Antibody variants against a YCII-related domain protein

The starting design was an antibody Fv with no settled position on its target, a YCII-related domain-containing protein from Alphaproteobacteria, so none of its contacts could be assigned reliably. All structures and binding changes described here were computed, and none was checked by experiment.

Target sequence: MLFAIARRDKPGMAEKRVELLGAHAEYQKGFMDRITFGGGLVADGTDVENFVYGPDGIREVTGNILILDVPNRADAEAFHANDPYTLGGIFELAIIEPFLQRVPPITSE

Starting design: VH: QVQLVQSGAEVKKPGASVKVSCKGSGYTFTVGPVHWVRQAPGQRLEWIGEIVLVFLDTKYNQKFKGRVTLTVDISASTAYMELSSLRSEDTAVYYCARPGGDLDRADIIWGQGTLVTVSS VL: DVVMTQSPLSLPVTPGEPASISCRSSQSLLSFEGYNTLNWYLQKPGQSPQLLIYGASTRASGVPDRFSGSGSGTDFTLKISRVEAEDVGVYYCMQPLYIPDTFGQGTKVEIK

Computed backbone of the complex, before any changes:
């Protein structure tokens, strides 16, 4: 079952994201087969076509959106609650809701 | 101080099984995965698998799938790796590793290693 | 599997001189949040590996500032600005982004 998870950082969390990078990446790796779509949120006017990843790029990310495939809401909430970014206090907002995918259509293959 | 303490060295015959333990101290197994990695003599490090404490999902290197079982006793802060149908080429030092208990550091810590020798 | 390729595989050095180790991955190591997920380990003789660098460029706790990491995507470098005798051992790059986790071949650093 798909869940949409949308998260927005508190103001001033750029350096905390850099500090927690290793813990977050390690945590997230165990769920990559459950994440069907995801990406970082950036401010209006960000040059996304020429976006340069690295320490400076990491500091420009202020949240994320992902679609998680888990059996139920309790598992989606546990995924979010145990994220090192969550435990480190990065997020001011988290939306966790069942997701009905319409575009692109789900294929059975 | 966060430490991972592994069980002692083992000598096994081909066809037997071995179960290696990895106990955390100064930290509980409530965040992040526990990884298992081995190193045969003179060889590079080789990832065996991980157990993800959220859902207790296991991920295995397909090389070991079918012979390896990863478990955890959360209340005891102890992870286990069991390898069955042992062969001489399974002779290696086996390590556990995990993110440290201090999330603001994001470090990876390793156990001291457990030598498993498989010989007739 | 993501193939990690180190160069050189053997690196004899004179104490006090700089050293440089390269690591190339067969796939980009940028996470879906845009961070480089590349670790460097040192395994001293007879010891467990120890983490030196994570996130391609961040030193682990207690690691001297003579160690630095750089790079992005598929190409990464570990530098030691002034090699000391205690720096001998085998250096591994490792990617934790894709399953299975994979290590480079190792670069043996030794005093000549």
């Amino acid at each position: 079952m798909l869940f949409a998870i949308a998260r927005r950082d508190k103001p001033g969390m750029a350096e905390k994201r850099v500090e927690l990078l290793g813990a977050h990446a390690e945590y997230q790796k165990g769920f990559m087969d459950r994440i069907t779509f995801g990406g970082g949120l950036v401010a209006d006017g960000t040059d996304v076509e020429n976006f340069v990843y690295g320490p400076d790029g990491i500091r420009e990310v202020t949240g994320n959106i992902l679609i998680l495939d888990v059996p139920n809401r309790a598992d989606a909430e546990a995924f979010h609650a145990n994220d090192p970014y969550t435990l480190g206090g990065i997020f001011e907002l988290a939306i966790i809701e069942p997701f009905l995918q319409r575009v692109p259509p789900i294929t059975s293959e | 101080q966060v430490q991972l303490v592994q069980s002692g060295a083992e000598v096994k015959k081909p066809g037997a099984s071995v179960k290696v333990s990895c106990k955390g101290s100064g930290y509980t197994f409530t965040v992040g995965p526990v990884h298992w990695v081995r190193q045969a003599p003179g060889q590079r490090l080789e990832w065996i698998g991980e157990i993800v404490l959220v859902f207790l999902d296991t991920k295995y290197n397909q090389k070991f799938k079918g012979r390896v079982t990863l478990t955890v006793d959360i209340s005891a802060s102890t992870a286990y790796m069991e390898l069955s149908s042992l062969r001489s080429e399974d002779t290696a030092v086996y390590y556990c590793a995990r993110p440290g208990g201090d999330l603001d550091r994001a470090d990876i810590i390793w156990g001291q290693g457990t030598l498993v020798t498989v010989s007739s | 599997d993501v193939v990690m390729t180190q160069s050189p595989l053997s690196l004899p050095v004179t104490p006090g001189e700089p050293a440089s180790i390269s690591c190339r991955s067969s796939q980009s190591l940028l996470s879906f949040e845009g961070y480089n997920t590349l670790n460097w380990y040192l395994q001293k003789p007879g010891q467990s590996p120890q983490l030196l660098i994570y996130g391609a460029s961040t030193r682990a706790s207690g690691v001297p500032d003579r160690f630095s990491g750089s790079g992005s995507g598929t190409d990464f470098t570990l530098k030691i600005s002034r090699v000391e005798a205690e720096d001998v051992g085998v250096y591994y790059c490792m990617q934790p982004l894709y399953i299975p986790d994979t290590f480079g071949q190792g670069t043996k650093v030794e005093i000549k």

Residues are numbered sequentially along each chain, without an antibody numbering scheme.

The first variant combined heavy-chain R105K in CDR-H3 with light-chain P96S in CDR-L3, where the original residues had no assignable partners. Predicted binding was improved, and both substitutions were carried forward. In the now defined complex, light-chain S96 lay against target K29 and made a backbone hydrogen bond with it, while heavy-chain K105 only grazed target A23. Removing proline may have freed the loop to hydrogen bond, but the two effects were not separated.

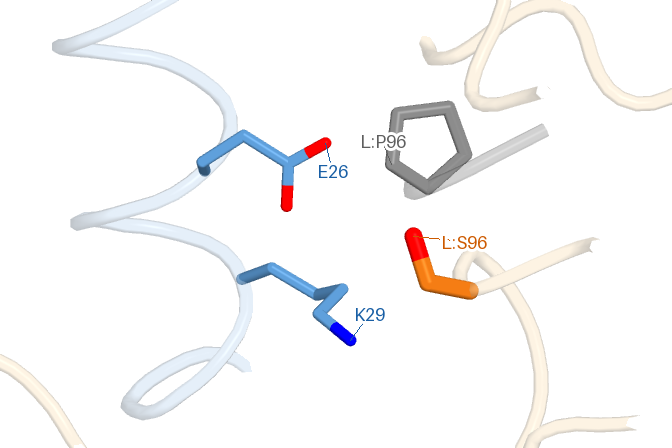
Light-chain P96S beside target E26 and K29, with the old side chain gray, the new one orange and target residues blue. Dashes in these pictures mark polar contacts in a single prediction; some don't hold up in repeat predictions, and the text doesn't count them.

Light-chain E33S/G34R changed two neighbors in CDR-L1: the glutamate had hydrogen bonded to target H24, and the glycine had brushed target Y53 and G54. The predicted effect was strongly negative, and the pair was dropped. This antibody could not be placed reliably. A lost hydrogen bond or crowding where glycine had been could each have contributed.

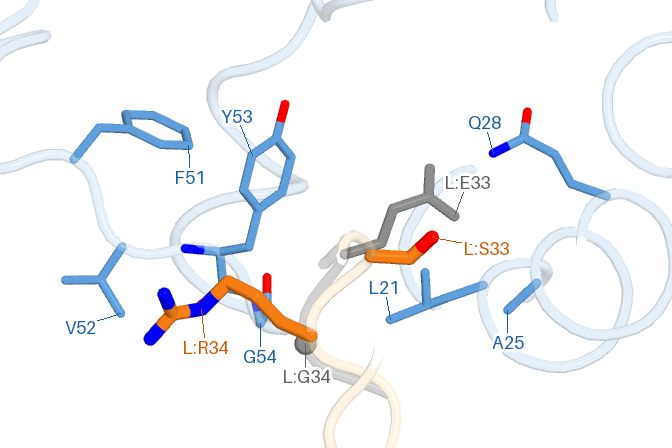
Light-chain E33S/G34R laid onto the earlier design's pose, near target Q28, Y53 and G54.

Heavy-chain F55K came together with light-chain Y35T. The phenylalanine, in CDR-H2, had rested against target F31, R34, V70, D75 and F79, and the tyrosine, in CDR-L1, against helical target residues G22, A25 and E26. Predicted affinity was lower than for the best design so far. No dependable pose emerged, plausibly because two broad aromatic packing surfaces had gone at once.

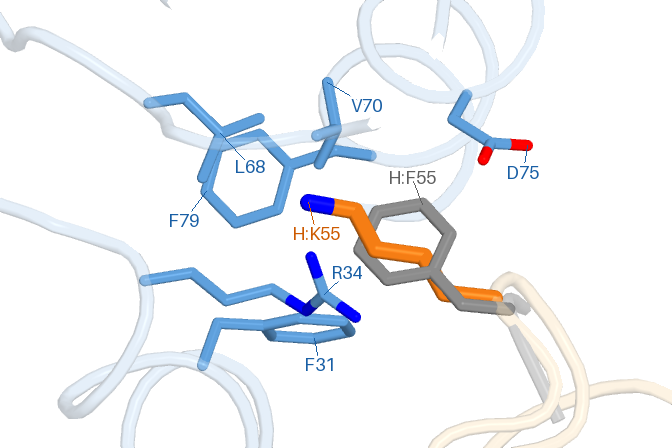
Heavy-chain F55K laid onto the earlier design's pose, among target F31, R34, V70, D75 and F79.

Light-chain E33Y/G34Y put aromatic rings in place of the glutamate bonded to target H24 and the glycine beside target Y53 and G54. This was predicted to weaken binding and was not kept. The placement was again uncertain. As with E33S/G34R, the loop may have needed its carboxylate, its small and flexible glycine, or both.

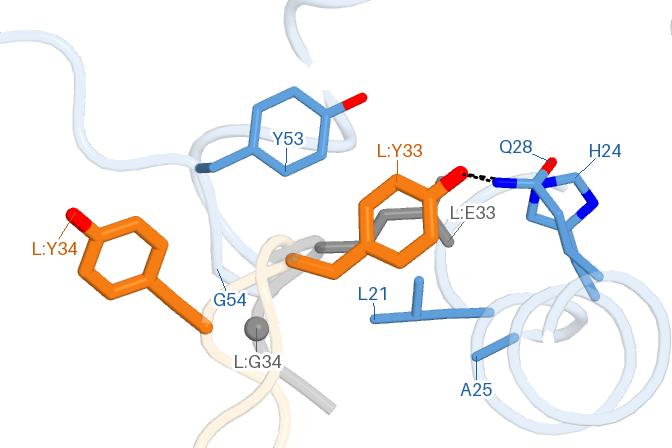
Light-chain E33Y/G34Y with target H24, Q28, Y53 and G54.

Heavy-chain V54L lengthened a CDR-H2 side chain that had touched target Y27, F31, A78 and N82. The predicted effect was positive, making this the best design so far. Leucine retained only target F31 and A78; nearby, heavy-chain V52 gained contact with target G30 and heavy-chain F55 lost target F79. Leucine may have fitted this hydrophobic patch more snugly, though the contacts alone did not explain the gain.

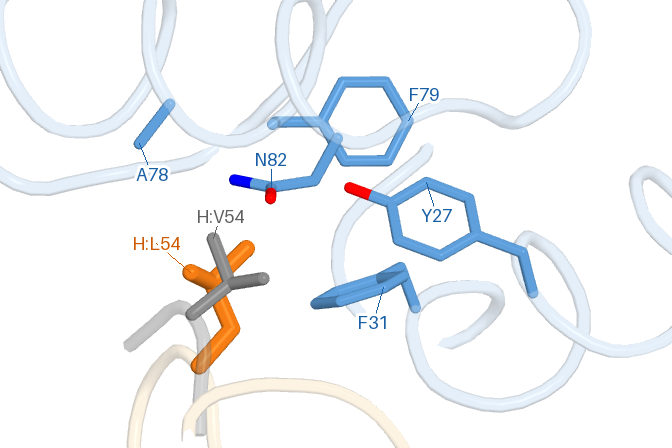
Heavy-chain V54L among target Y27, F31, A78, F79 and N82.

In CDR-L3, light-chain D101W replaced an aspartate that had formed a salt bridge with target K29. Predicted binding was greatly reduced, so aspartate stayed. Tryptophan found no stable partner, and light-chain F32 lost its contact with target M32. The likely cost was leaving the lysine without its countercharge, perhaps compounded by the large ring disturbing neighboring loops.

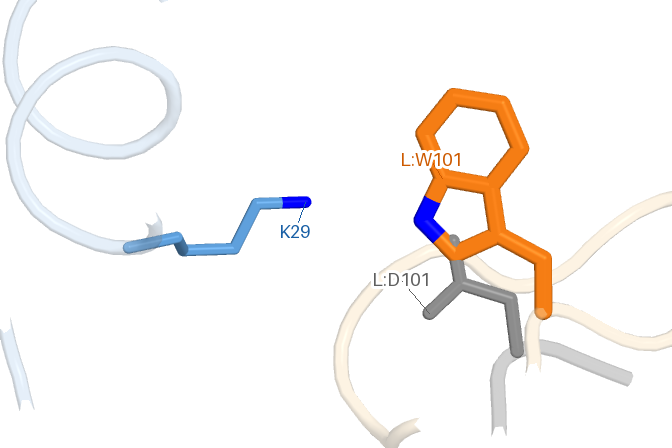
Light-chain D101W beside target K29.

Heavy-chain A106L enlarged a CDR-H3 residue that had sat against target G22. Predicted binding was essentially unchanged, and alanine was retained. Leucine merely skimmed target E26, while light-chain Y54 picked up a contact with target G22. The added hydrophobic bulk apparently found no pocket to fill.

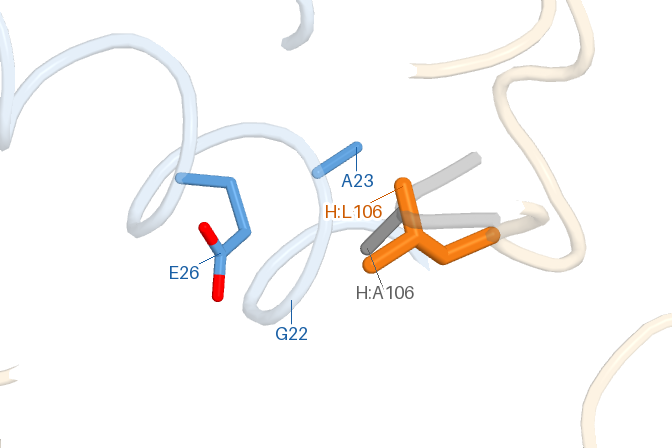
Heavy-chain A106L near target G22, A23 and E26.

Heavy-chain K105T/A106L replaced that same alanine along with the lysine that had lightly touched target A23. Predicted affinity stayed about level, and neither substitution was adopted. Threonine made no persistent contact, and leucine leaned on target E26. Since A106L alone had also been neutral, the positive charge at heavy-chain position 105 seemed to contribute little.

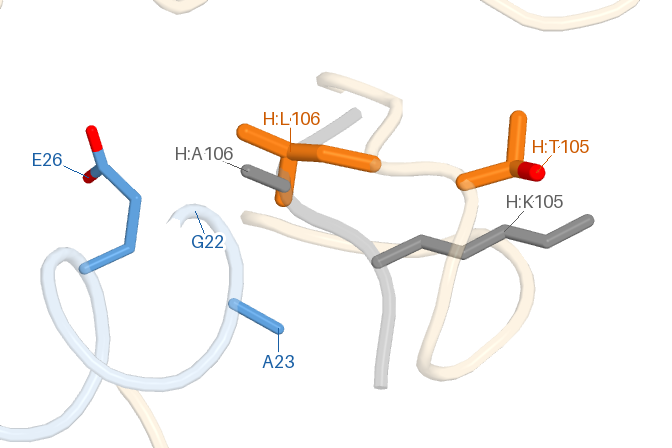
Heavy-chain K105T/A106L near target G22, A23 and E26.

Light-chain Y35L exchanged the ring lying across target L21, G22 and A25 for a branched aliphatic group. The substitution was predicted to weaken binding and was set aside. Leucine held only target L21, although heavy-chain V31 gained contact with target Y27. Glycine and alanine leave a shallow surface on a helix, which a flat ring probably covered better than the shorter leucine.

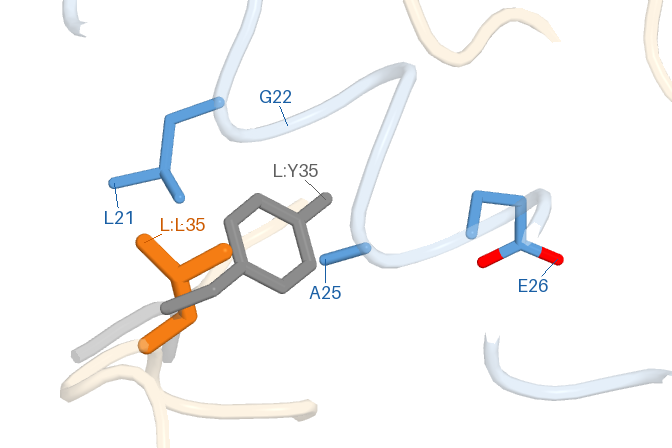
Light-chain Y35L with target L21, G22, A25 and E26.

Light-chain Y35R introduced a charge where the same tyrosine had covered target L21, G22 and A25. Predicted affinity was much lower, and tyrosine remained. Without a trustworthy pose, the arginine's contacts could not be read. A flexible, strongly hydrated side chain was presumably a poor match for this nonpolar patch, even with target E26 close by.

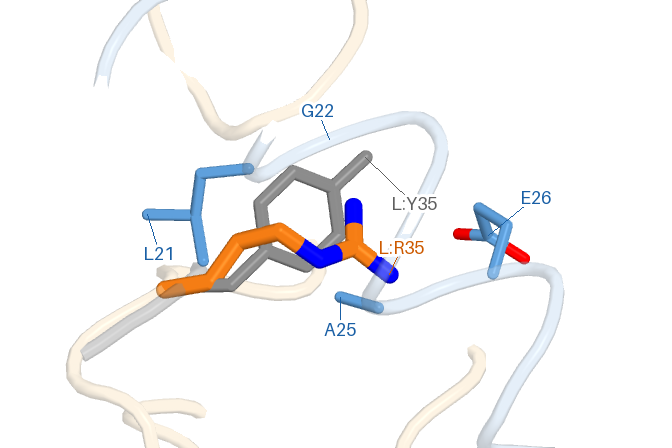
Light-chain Y35R laid onto the earlier design's pose, beside target L21, G22, A25 and E26.

The next variant paired heavy-chain L54P with light-chain F32D. The leucine had contacted target F31 and A78, and the CDR-L1 phenylalanine target M32. Together they had a large negative predicted effect and were discarded. Proline kept only target F31, and aspartate just reached target Y53. Heavy-chain V31 and F55 gained contacts with target F31 and P71, respectively, but hydrogen bonds were lost from heavy-chain K59 to the target G30 backbone and from light-chain E33 to target H24. Reduced hydrophobic packing on both chains was a likely cause, with neither substitution isolated.

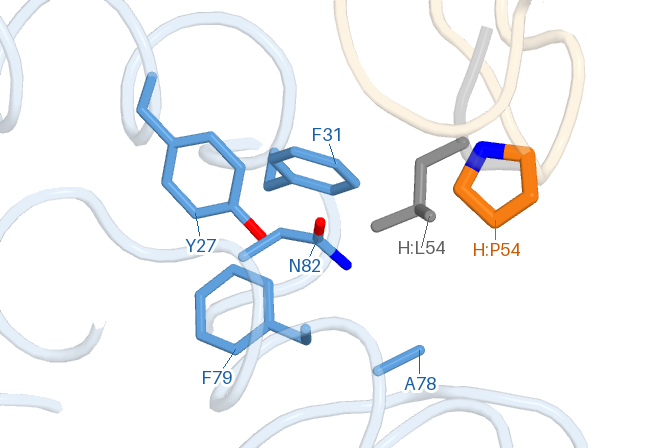
Heavy-chain L54P among target Y27, F31, A78, F79 and N82.

Heavy-chain D104T altered a CDR-H3 aspartate that had made only glancing contact with target L20. Predicted binding was improved, and the variant became the best design so far. Threonine nestled against target L20 and L87, although heavy-chain K59 lost its hydrogen bond to the target G30 backbone. A neutral side chain with a methyl group probably suited these leucines better than a carboxylate, which is costly to strip of water.

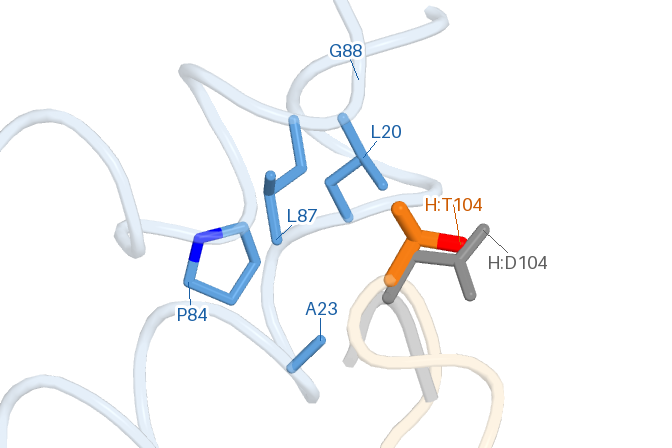
Heavy-chain D104T near target L20, A23, P84, L87 and G88.

Light-chain S96N replaced a serine that by then made both a backbone hydrogen bond and a further hydrogen bond with target K29. The predicted effect was roughly neutral, so serine was kept. Asparagine preserved the backbone bond, lay against the lysine and hydrogen bonded to target E26, as did light-chain Y35. The new bonds may have only repaid the cost of displacing water and losing the serine's other bond.

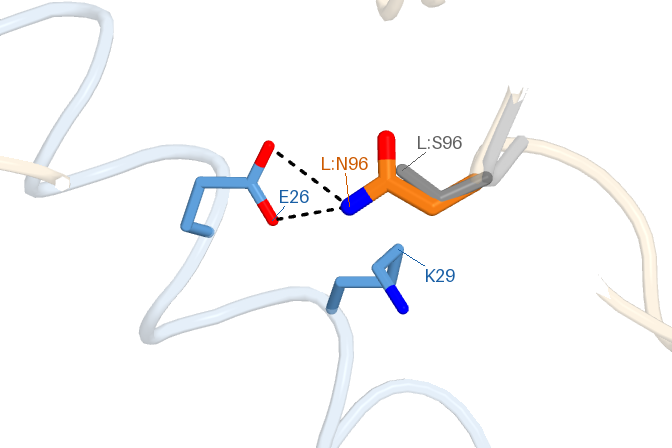
Light-chain S96N beside target E26 and K29.

Heavy-chain L54G removed a side chain that, in the best design so far, touched target F31, A78 and F79. Predicted binding was reduced, and leucine stayed. Glycine had no lasting contact, heavy-chain V52 lost target F31, and light-chain E33 lost a hydrogen bond to target Q28, while heavy-chain F55 gained target P71. Leaving the hydrophobic patch uncovered was the probable cost, consistent with leucine's earlier advantage over valine.

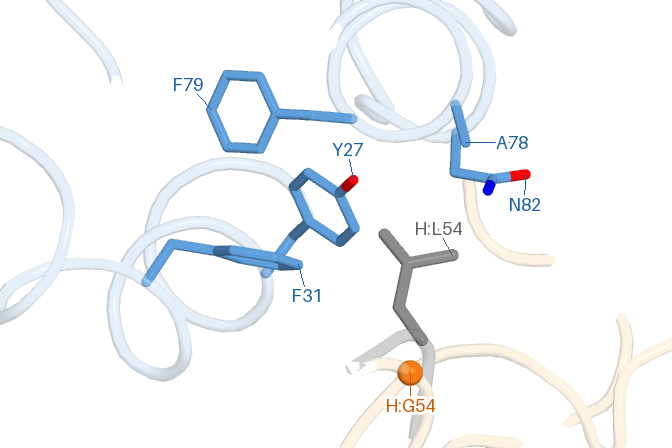
Heavy-chain L54G among target Y27, F31, A78, F79 and N82.

Heavy-chain F55R put arginine where the ring had met target F31, R34, V70 and D75. It was predicted to weaken binding sharply and was not retained. Arginine formed a salt bridge with target D75 and touched target R34 and P71, but this brought its positive charge close to that of R34. Light-chain E33 also lost its bond to target Q28. Repulsion and lost packing against target F31 and V70 apparently outweighed the new salt bridge.

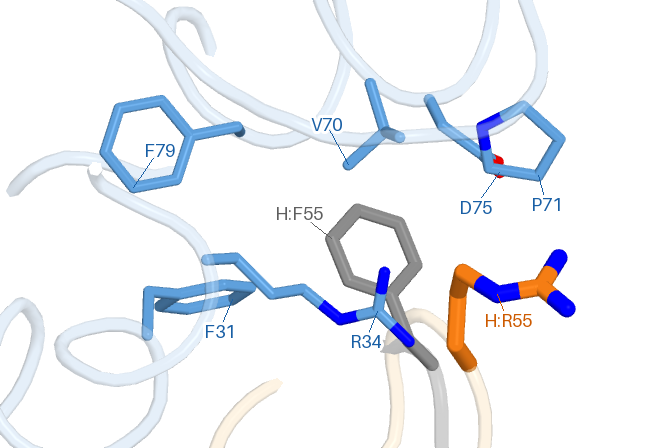
Heavy-chain F55R with target F31, R34, V70, P71 and D75.

Heavy-chain L54G was also combined with light-chain E33T, replacing the leucine on target F31, A78 and F79 and the glutamate bonded to target H24 and Q28. Predicted affinity was far lower than for the best design so far. Glycine again lacked a stable partner, heavy-chain V52 lost target F31, and heavy-chain F55 gained target P71. Threonine rested on target Y53 and made neither hydrogen bond. The drop exceeded that for L54G alone, suggesting that the glutamate's reach and hydrogen bonding mattered, at least in this background.

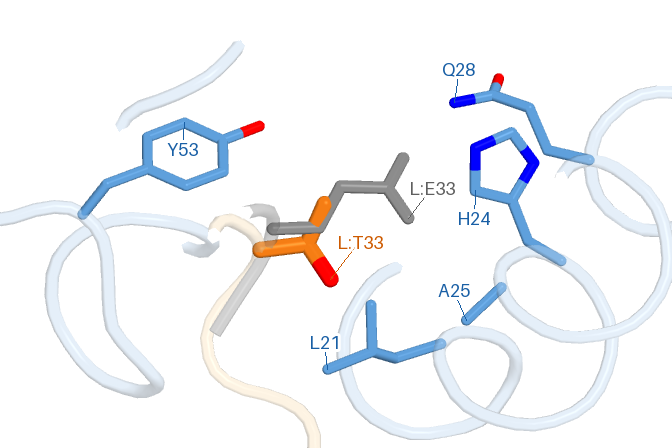
Light-chain E33T near target H24, Q28 and Y53.

The best design overall carried heavy-chain V54L/D104T/R105K and light-chain P96S. Its predicted binding was greatly improved over the start, and its interface was modelled with confidence.

Final design: VH: QVQLVQSGAEVKKPGASVKVSCKGSGYTFTVGPVHWVRQAPGQRLEWIGEIVLLFLDTKYNQKFKGRVTLTVDISASTAYMELSSLRSEDTAVYYCARPGGDLTKADIIWGQGTLVTVSS VL: DVVMTQSPLSLPVTPGEPASISCRSSQSLLSFEGYNTLNWYLQKPGQSPQLLIYGASTRASGVPDRFSGSGSGTDFTLKISRVEAEDVGVYYCMQSLYIPDTFGQGTKVEIK

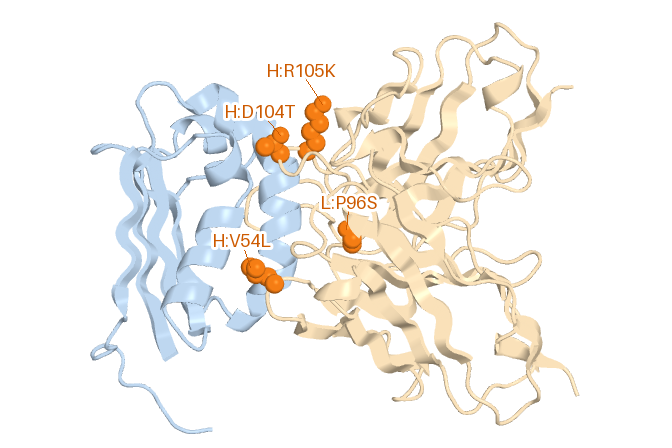
The whole final complex, with the target pale blue, the binder pale orange and side chains that differ from the start as orange spheres.

On the heavy chain, the predictions favored hydrophobic packing around target F31: leucine at position 54, reaching target A78 and F79, and phenylalanine at 55, supported by V52. Heavy-chain D57 paired with target R34, and heavy-chain V31 covered target Y27 and N82. Against target L20 and L87, a small neutral residue was preferred at heavy-chain 104, next to L103, whereas the substitutions tried at 105 and 106 in the defined complex made little difference.

On the light chain, they favored an aromatic ring at 35 over the target helix around G22, and glutamate at 33 reaching target H24 and Q28. Target K29 was best served by aspartate at light-chain 101 and a backbone hydrogen bond from 96, where serine and asparagine did about equally well. Light-chain F32 and G34 also seemed worth keeping, though they were changed only alongside other residues. The predictions argued against shrinking the hydrophobic anchors, replacing them with charges, especially a positive one beside target R34, and trading a paired carboxylate for bulk.